Changing a minibinder against a LytTR-type domain

The target is an HTH LytTR-type domain-containing protein from Bacillota.

Target sequence: MKVTIENIPDGSEPEIIVRCNELDESLLQMIHYIKASSKKIIGLTGLQMHVINPKDVFYFESVDNKVFIYCKEKVFESKLRLYEIETEYVNLGFFRASKSTILNISKIESVSPIFYGRFEALLQNGEKVYISRQYVPILKRELGL

Starting minibinder: QSEKEKRRERIQRVFRKIYRKLAELAELIKAGDLKGAIEILEEILKIIAPLIDELESNDDEDDEEELRIYRYANRMLNKLEKVLKRLEALAAQ

All structures and outcomes here are predicted by computation, and none has been measured in an experiment.

Trial 1 makes P50W, E61H and R71Y in the starting binder. P50, in helix 2, rests against target Y116. Binder E61, in a loop, hydrogen-bonds with the target backbone at R81, L82 and Y83 and forms a salt bridge with target R96. R71, in helix 3, pairs with the target's own E61 and touches its V63. Computed binding goes down, and the starting design stays. The variant cannot be placed reliably on the target. Removing two charged partners could be responsible, as could the bulky tryptophan.

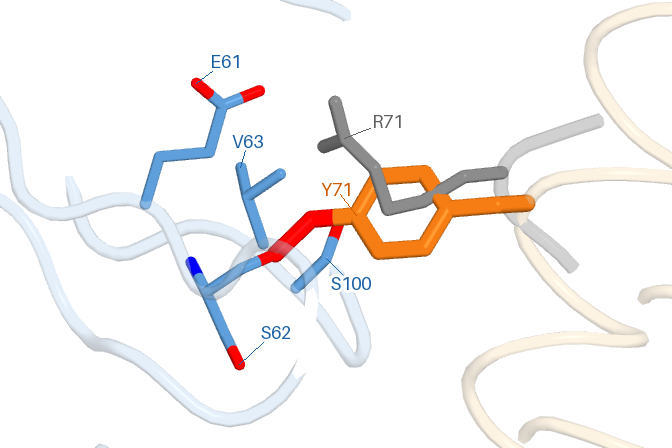
R71Y beside target E61, S62, V63 and S100, with the old side chain in gray, the new one in orange and target residues in blue. Here and below, any dashes link polar atoms that lie close in one sampled model; the description keeps to bonds found in a majority of the models.

Trial 2 makes E64I in binder helix 3, where the glutamate lies against target N65. Computed binding goes up, and this becomes the best design so far. The isoleucine touches both D64 and N65 in the target loop, and binder L67 now reaches target D64 too. The likely benefit is that a negative charge near the target's aspartate gives way to a neutral surface it can pack against.

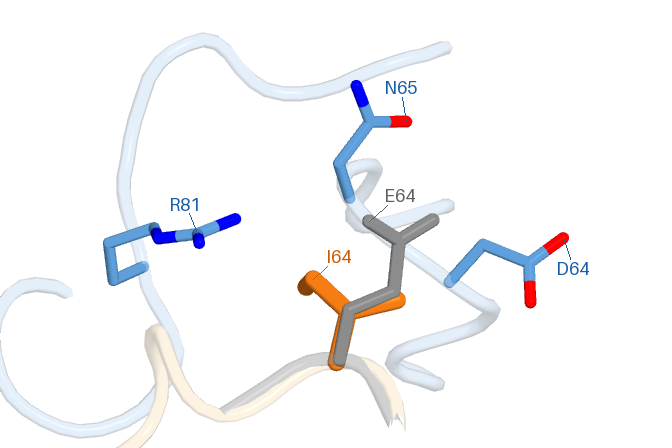
E64I with target D64, N65 and R81.

Trial 3 combines A49G, P50Q, Y70F and L77F. Binder A49 and P50 both contact target Y116. In helix 3, Y70 lies on target K99 and S100, and L77 on target F115 and R118. The set raises computed binding and is carried forward. G49 only grazes Y116, while Q50 maintains contact with it. F70 adds target S98 and F77 adds Y116, though binder E81 loses its hold on F115. A broader aromatic surface at 77 may help, as may removing a proline from a helix, but their effects cannot be separated.

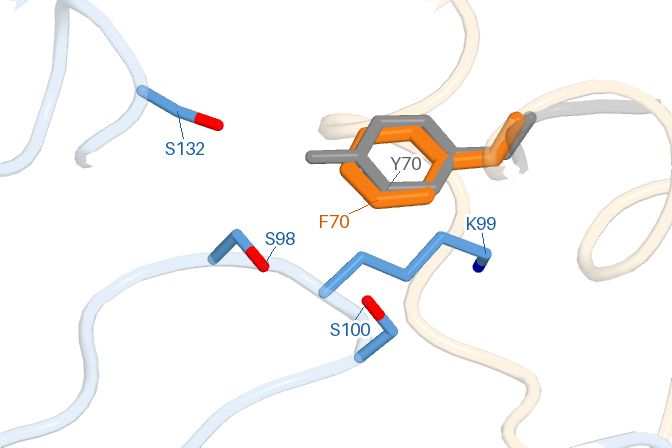
Y70F with target S98, K99, S100 and S132.

Trial 4 makes K46T, E81D and E88Q. Binder K46 touches target Y116, E81 touches target I114, and E88 has no lasting partner. Computed binding goes up, so all three join the best design so far. T46 still meets Y116, and Q88 remains out of steady contact. D81 restores a hydrogen bond to the backbone of target F115, and binder F77 extends to I114. The shorter acid may suit the distance to that backbone, although it is not tested alone.

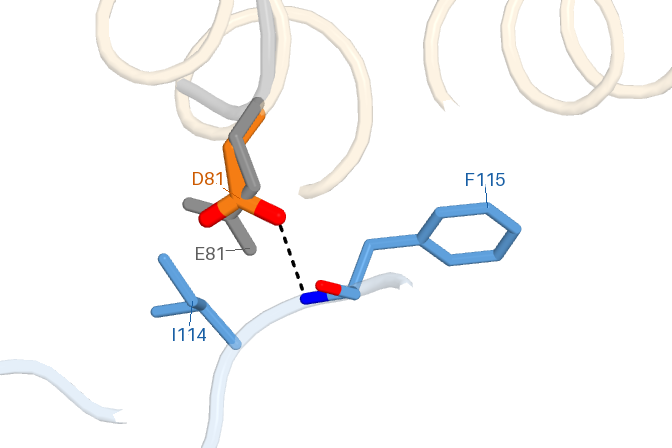
E81D with target I114 and F115.

Trial 5 tries I64L, at the binder isoleucine that sits against target D64 and N65. Computed binding holds about level, and I64 stays. Leucine touches the same residues, while binder L67 slips off target V63. Together with trial 2, this suggests that a neutral, hydrophobic side chain matters more here than its exact branching.

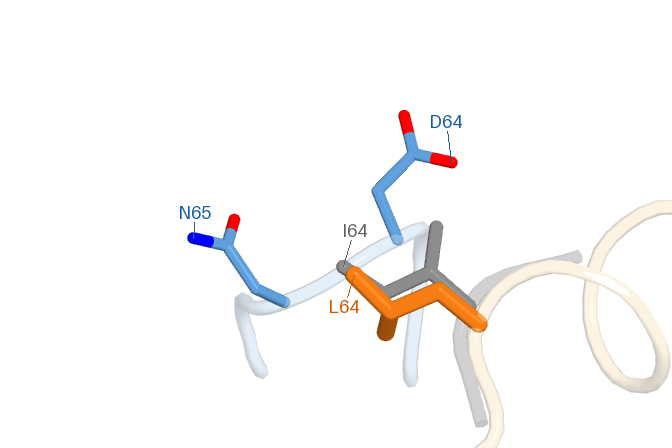
I64L with target D64 and N65.

Trial 6 makes L67M in helix 3. The binder leucine covers target S62, V63, D64 and S100. There is little change in computed binding, and leucine is retained. Methionine lies on target K99 and S100 instead, and binder L55 and E66 pick up polar contacts with K99. The flexible side chain appears to exchange one set of contacts for another of similar value.

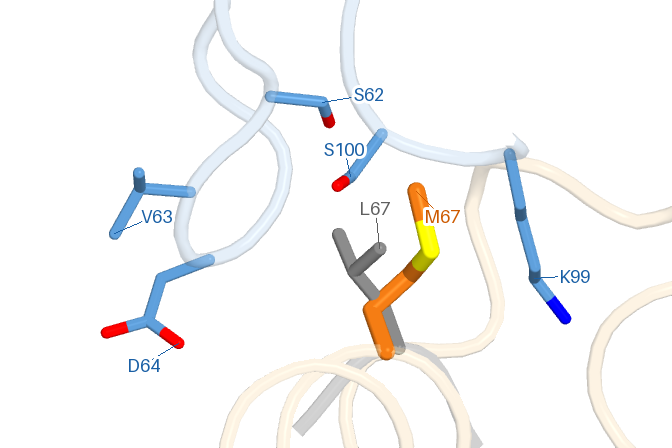
L67M with target S62, V63, D64, K99 and S100.

Trial 7 brings together I52E, D62L, N74Q and K85Y. Binder I52 brushes target R118, D62 forms a salt bridge with target R81, N74 hydrogen-bonds to R118, and K85 skims target P113 and I114. Computed binding goes down, and the changes are dropped. E52 gains a salt bridge to R118 and a hydrogen bond to target S132. L62 moves to target K99, Q74 turns to target S100, and Y85 finds no steady partner. Binder E61 also loses its bond to the backbone of target L82. A weakened grip by the binder loop may outweigh the new polar contacts.

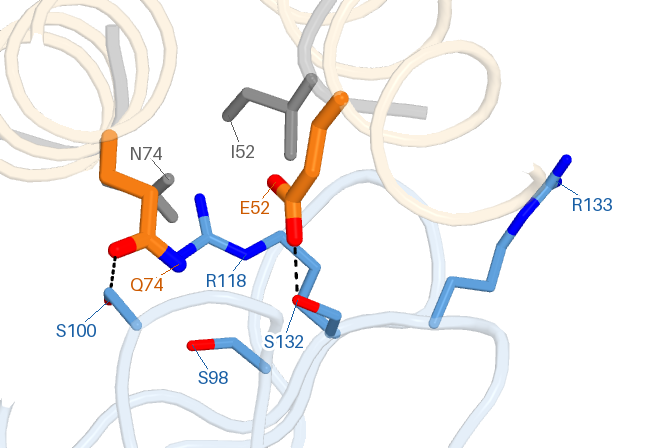
N74Q and I52E with target S98, S100, R118, S132 and R133.

Trial 8 makes F77E. This binder phenylalanine packs against target I114, F115, Y116 and R118. Computed binding goes down sharply, and F77 stays. The glutamate makes a salt bridge with R118 but gives up the ring's packing. The hydrogen bonds from binder D53 to Y116 and from binder D81 to the F115 backbone disappear too. A charge pair seems a poor substitute for covering this largely hydrophobic patch.

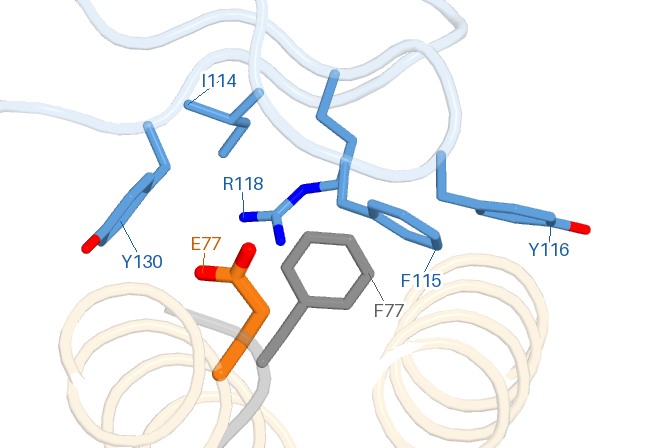
F77E with target I114, F115, Y116, R118 and Y130.

Trial 9 tests E56S, L67Q and N74W. Binder E56, in helix 2, lies along target S98 and K99 and hydrogen-bonds to the K99 backbone and to S132. L67 covers target S62 through D64 and S100, and N74 bonds to target R118. The result is a large drop in computed binding, and none of the changes is kept. No dependable bound arrangement emerges. Serine may be too short, glutamine too polar or tryptophan too large, and the trial cannot say which.

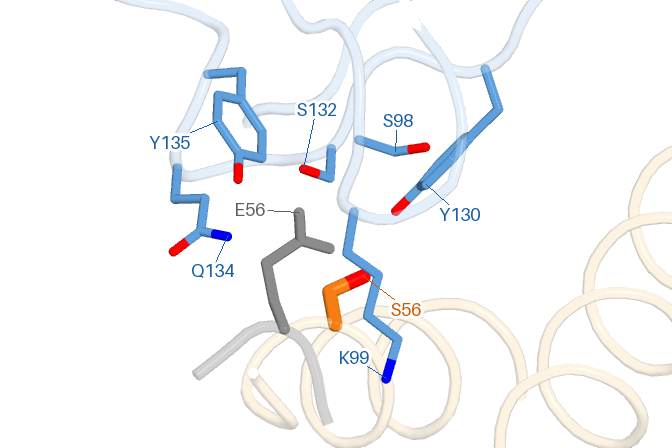
E56S with target S98, K99, Y130, S132, Q134 and Y135.

Trial 10 makes D53E, E56Q, L67D and F77L. Binder D53 hydrogen-bonds to target Y116 and pairs with target R133. E56 holds target K99 and S132, L67 lies on the stretch around target V63, and F77 covers the patch around target F115. Computed binding falls steeply, leaving the best design so far unchanged. The binder's position is again too uncertain to read contacts from. An aspartate at 67 near target D64 could be repulsive, but the other changes may also contribute. Like trial 9, this set both alters E56 and makes position 67 polar.

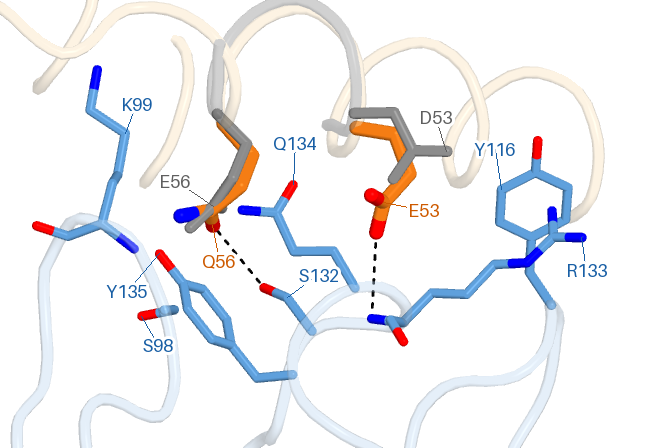
E56Q and D53E with target S98, K99, Y116, S132, R133, Q134 and Y135.

Trial 11 makes R71H, at the binder arginine that pairs with target E61 and touches target V63. Computed binding stays about the same, and arginine remains. Histidine rests against target E61 and hydrogen-bonds to the backbone of target S62. The salt bridge therefore looks replaceable, at least when another polar contact takes its place.

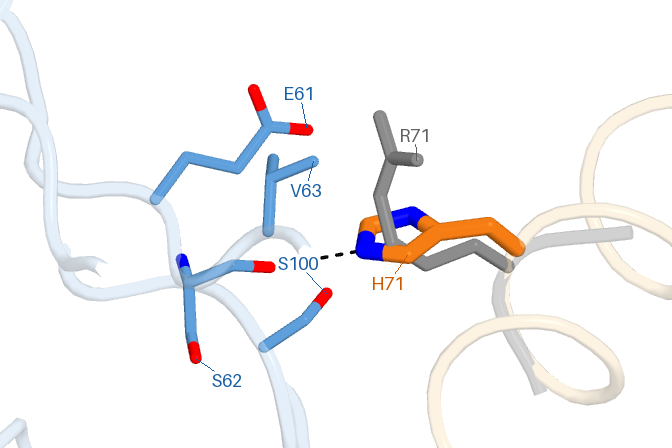
R71H with target E61, S62, V63 and S100.

Trial 12 makes N74D in helix 3, where the binder asparagine hydrogen-bonds to target R118. Computed binding goes up, and D74 enters the best design so far. The aspartate forms a salt bridge with R118, binder N78 gains a hydrogen bond to the same arginine, and binder L55 bonds through its backbone to target K99. Adding a complementary charge with almost no change in shape probably strengthens a contact that already fits.

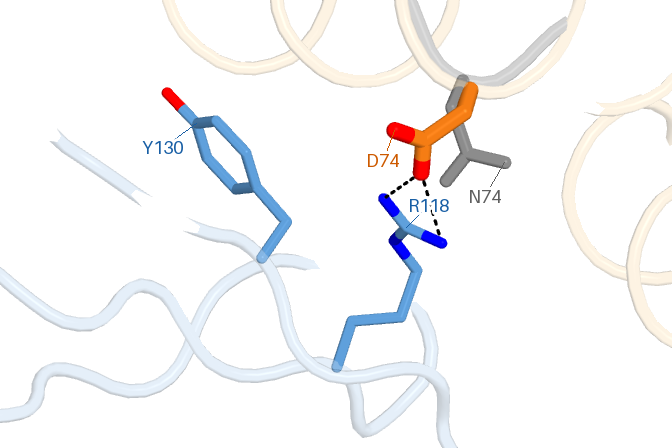
N74D with target R118 and Y130.

Trial 13 combines L45G, G49L, E61Y and N78S. Binder L45 packs against target F115, and G49 is in faint contact with Y116. Binder E61 grips target R81, L82, Y83 and R96, while N78 bonds to target R118 and touches Y130. Computed binding goes down by a wide margin, and the set is discarded. Y61 leaves the glutamate's site for target K99, G45 scarcely reaches F115, and S78 retains only Y130. L49 meets Y116 and R118, but binder T46, Q50 and D53 lose contacts with Y116, perhaps through crowding. Both the loop and helix 2 seem to suffer, so no single change can be blamed.

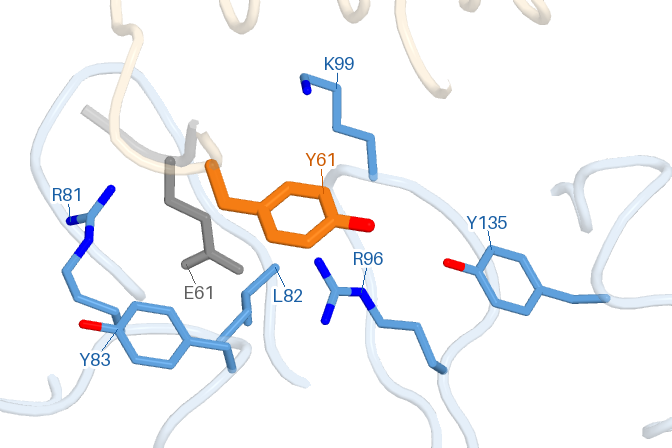
E61Y with target R81, L82, Y83, R96, K99 and Y135.

Trial 14 makes F77Q, replacing the binder ring that spans target I114, F115, Y116 and R118. Computed binding drops heavily, and phenylalanine is kept. Glutamine contacts only R118, with which it forms a hydrogen bond, and binder D53 again loses its bond to Y116. Since a neutral polar residue fares much like glutamate, lost hydrophobic packing is a likelier cause than charge.

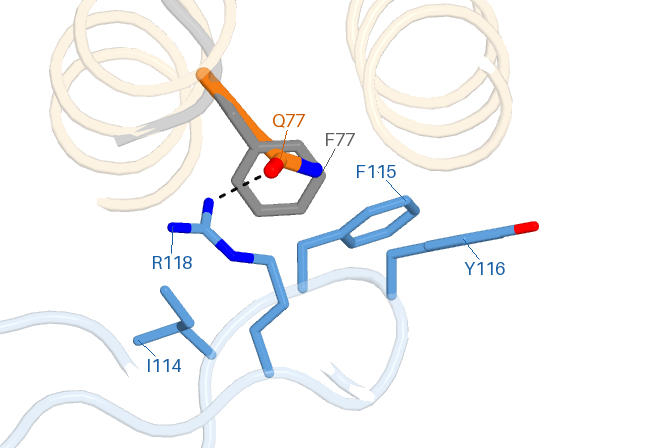
F77Q with target I114, F115, Y116 and R118.

Trial 15 tries D81N. The binder aspartate touches target I114 and hydrogen-bonds to the backbone of F115. This leaves computed binding essentially unchanged, and D81 stays. Asparagine preserves both contacts, although binder F77 draws away from I114. A backbone partner apparently needs a well-placed polar group and has little use for a full charge.

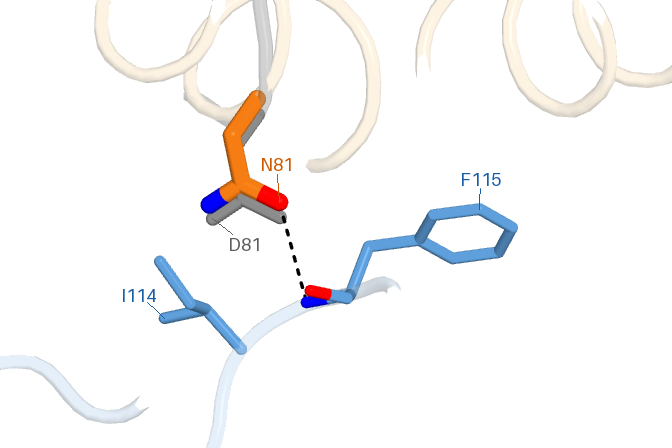
D81N with target I114 and F115.

Trial 16 makes E66S, at a helix 3 residue of the binder that only brushes target K99. Computed binding neither rises nor falls appreciably, and E66 is retained. Serine is just as marginal a contact, and binder T46 loses touch with target Y116 at no evident cost. Position 66 seems to contribute little.

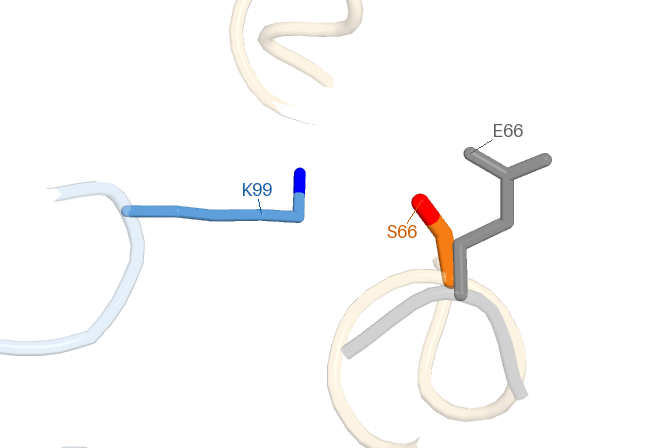
E66S with target K99.

Trial 17 makes I52L, E66Y, R71Y and K85V. Binder I52 grazes target R118 and S132, E66 grazes K99, and K85 grazes P113 and I114. R71 pairs with target E61 and lies on target V63 and S100. Computed binding goes down, and the changes are not carried forward. L52 remains peripheral, and Y66 and V85 have no steady partners. Y71 keeps only V63, without the polar contact that arginine or histidine makes. Binder E61 also loses its backbone bonds to target L82 and Y83. Either loss could explain the decline.

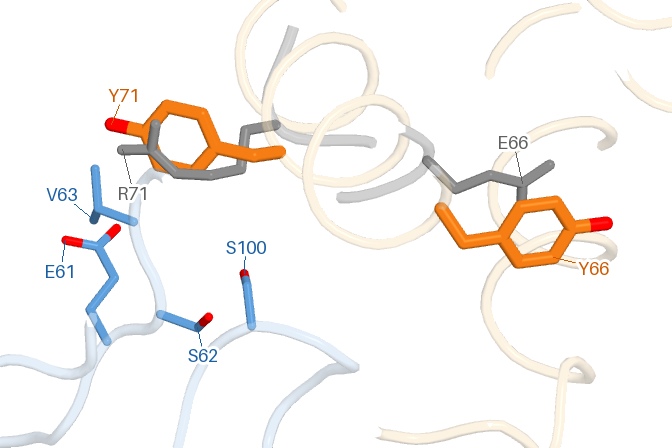
R71Y and E66Y with target E61, S62, V63 and S100.

The best design overall is the one from trial 12, carrying K46T, A49G, P50Q, E64I, Y70F, N74D, L77F, E81D and E88Q. Its computed binding is far above that of the start, and its interface is predicted with confidence.

Final minibinder: QSEKEKRRERIQRVFRKIYRKLAELAELIKAGDLKGAIEILEEILTIIGQLIDELESNDDEDDIEELRIFRYADRMFNKLDKVLKRLQALAAQ

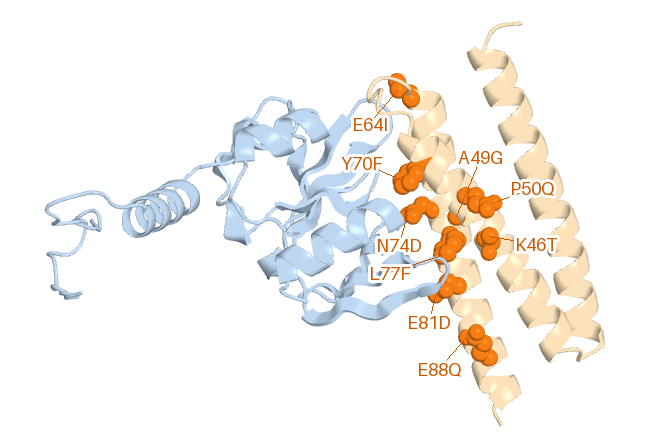
The whole final complex, with the target in pale blue, the binder in pale orange and the side chains that differ from the start as orange spheres.

The predictions favor a binder that covers the target's I114, F115 and Y116 with hydrophobic surface and meets the nearby arginines with acids. Single changes give the clearest support for phenylalanine over a polar residue at binder position 77, aspartate at 74 facing target R118, and isoleucine or leucine at 64 beside target D64 and N65. Position 81 accepts aspartate or asparagine for its bond to the target backbone, 67 accepts leucine or methionine, and 71 accepts arginine or histidine.

The favored design also keeps binder L45 on target F115, D53 between target Y116 and R133, E56 and F70 along target K99, and N78 at target R118. Its loop holds the target's R81 to Y83 stretch and R96 through binder E61 and D62. These positions change only in groups, so their individual importance is less certain.

The predictions argue most firmly against trading the ring at binder position 77 for a polar contact with R118. With less certainty, they discourage disturbing the acidic loop, replacing E56, making 67 polar or putting tyrosine at 71.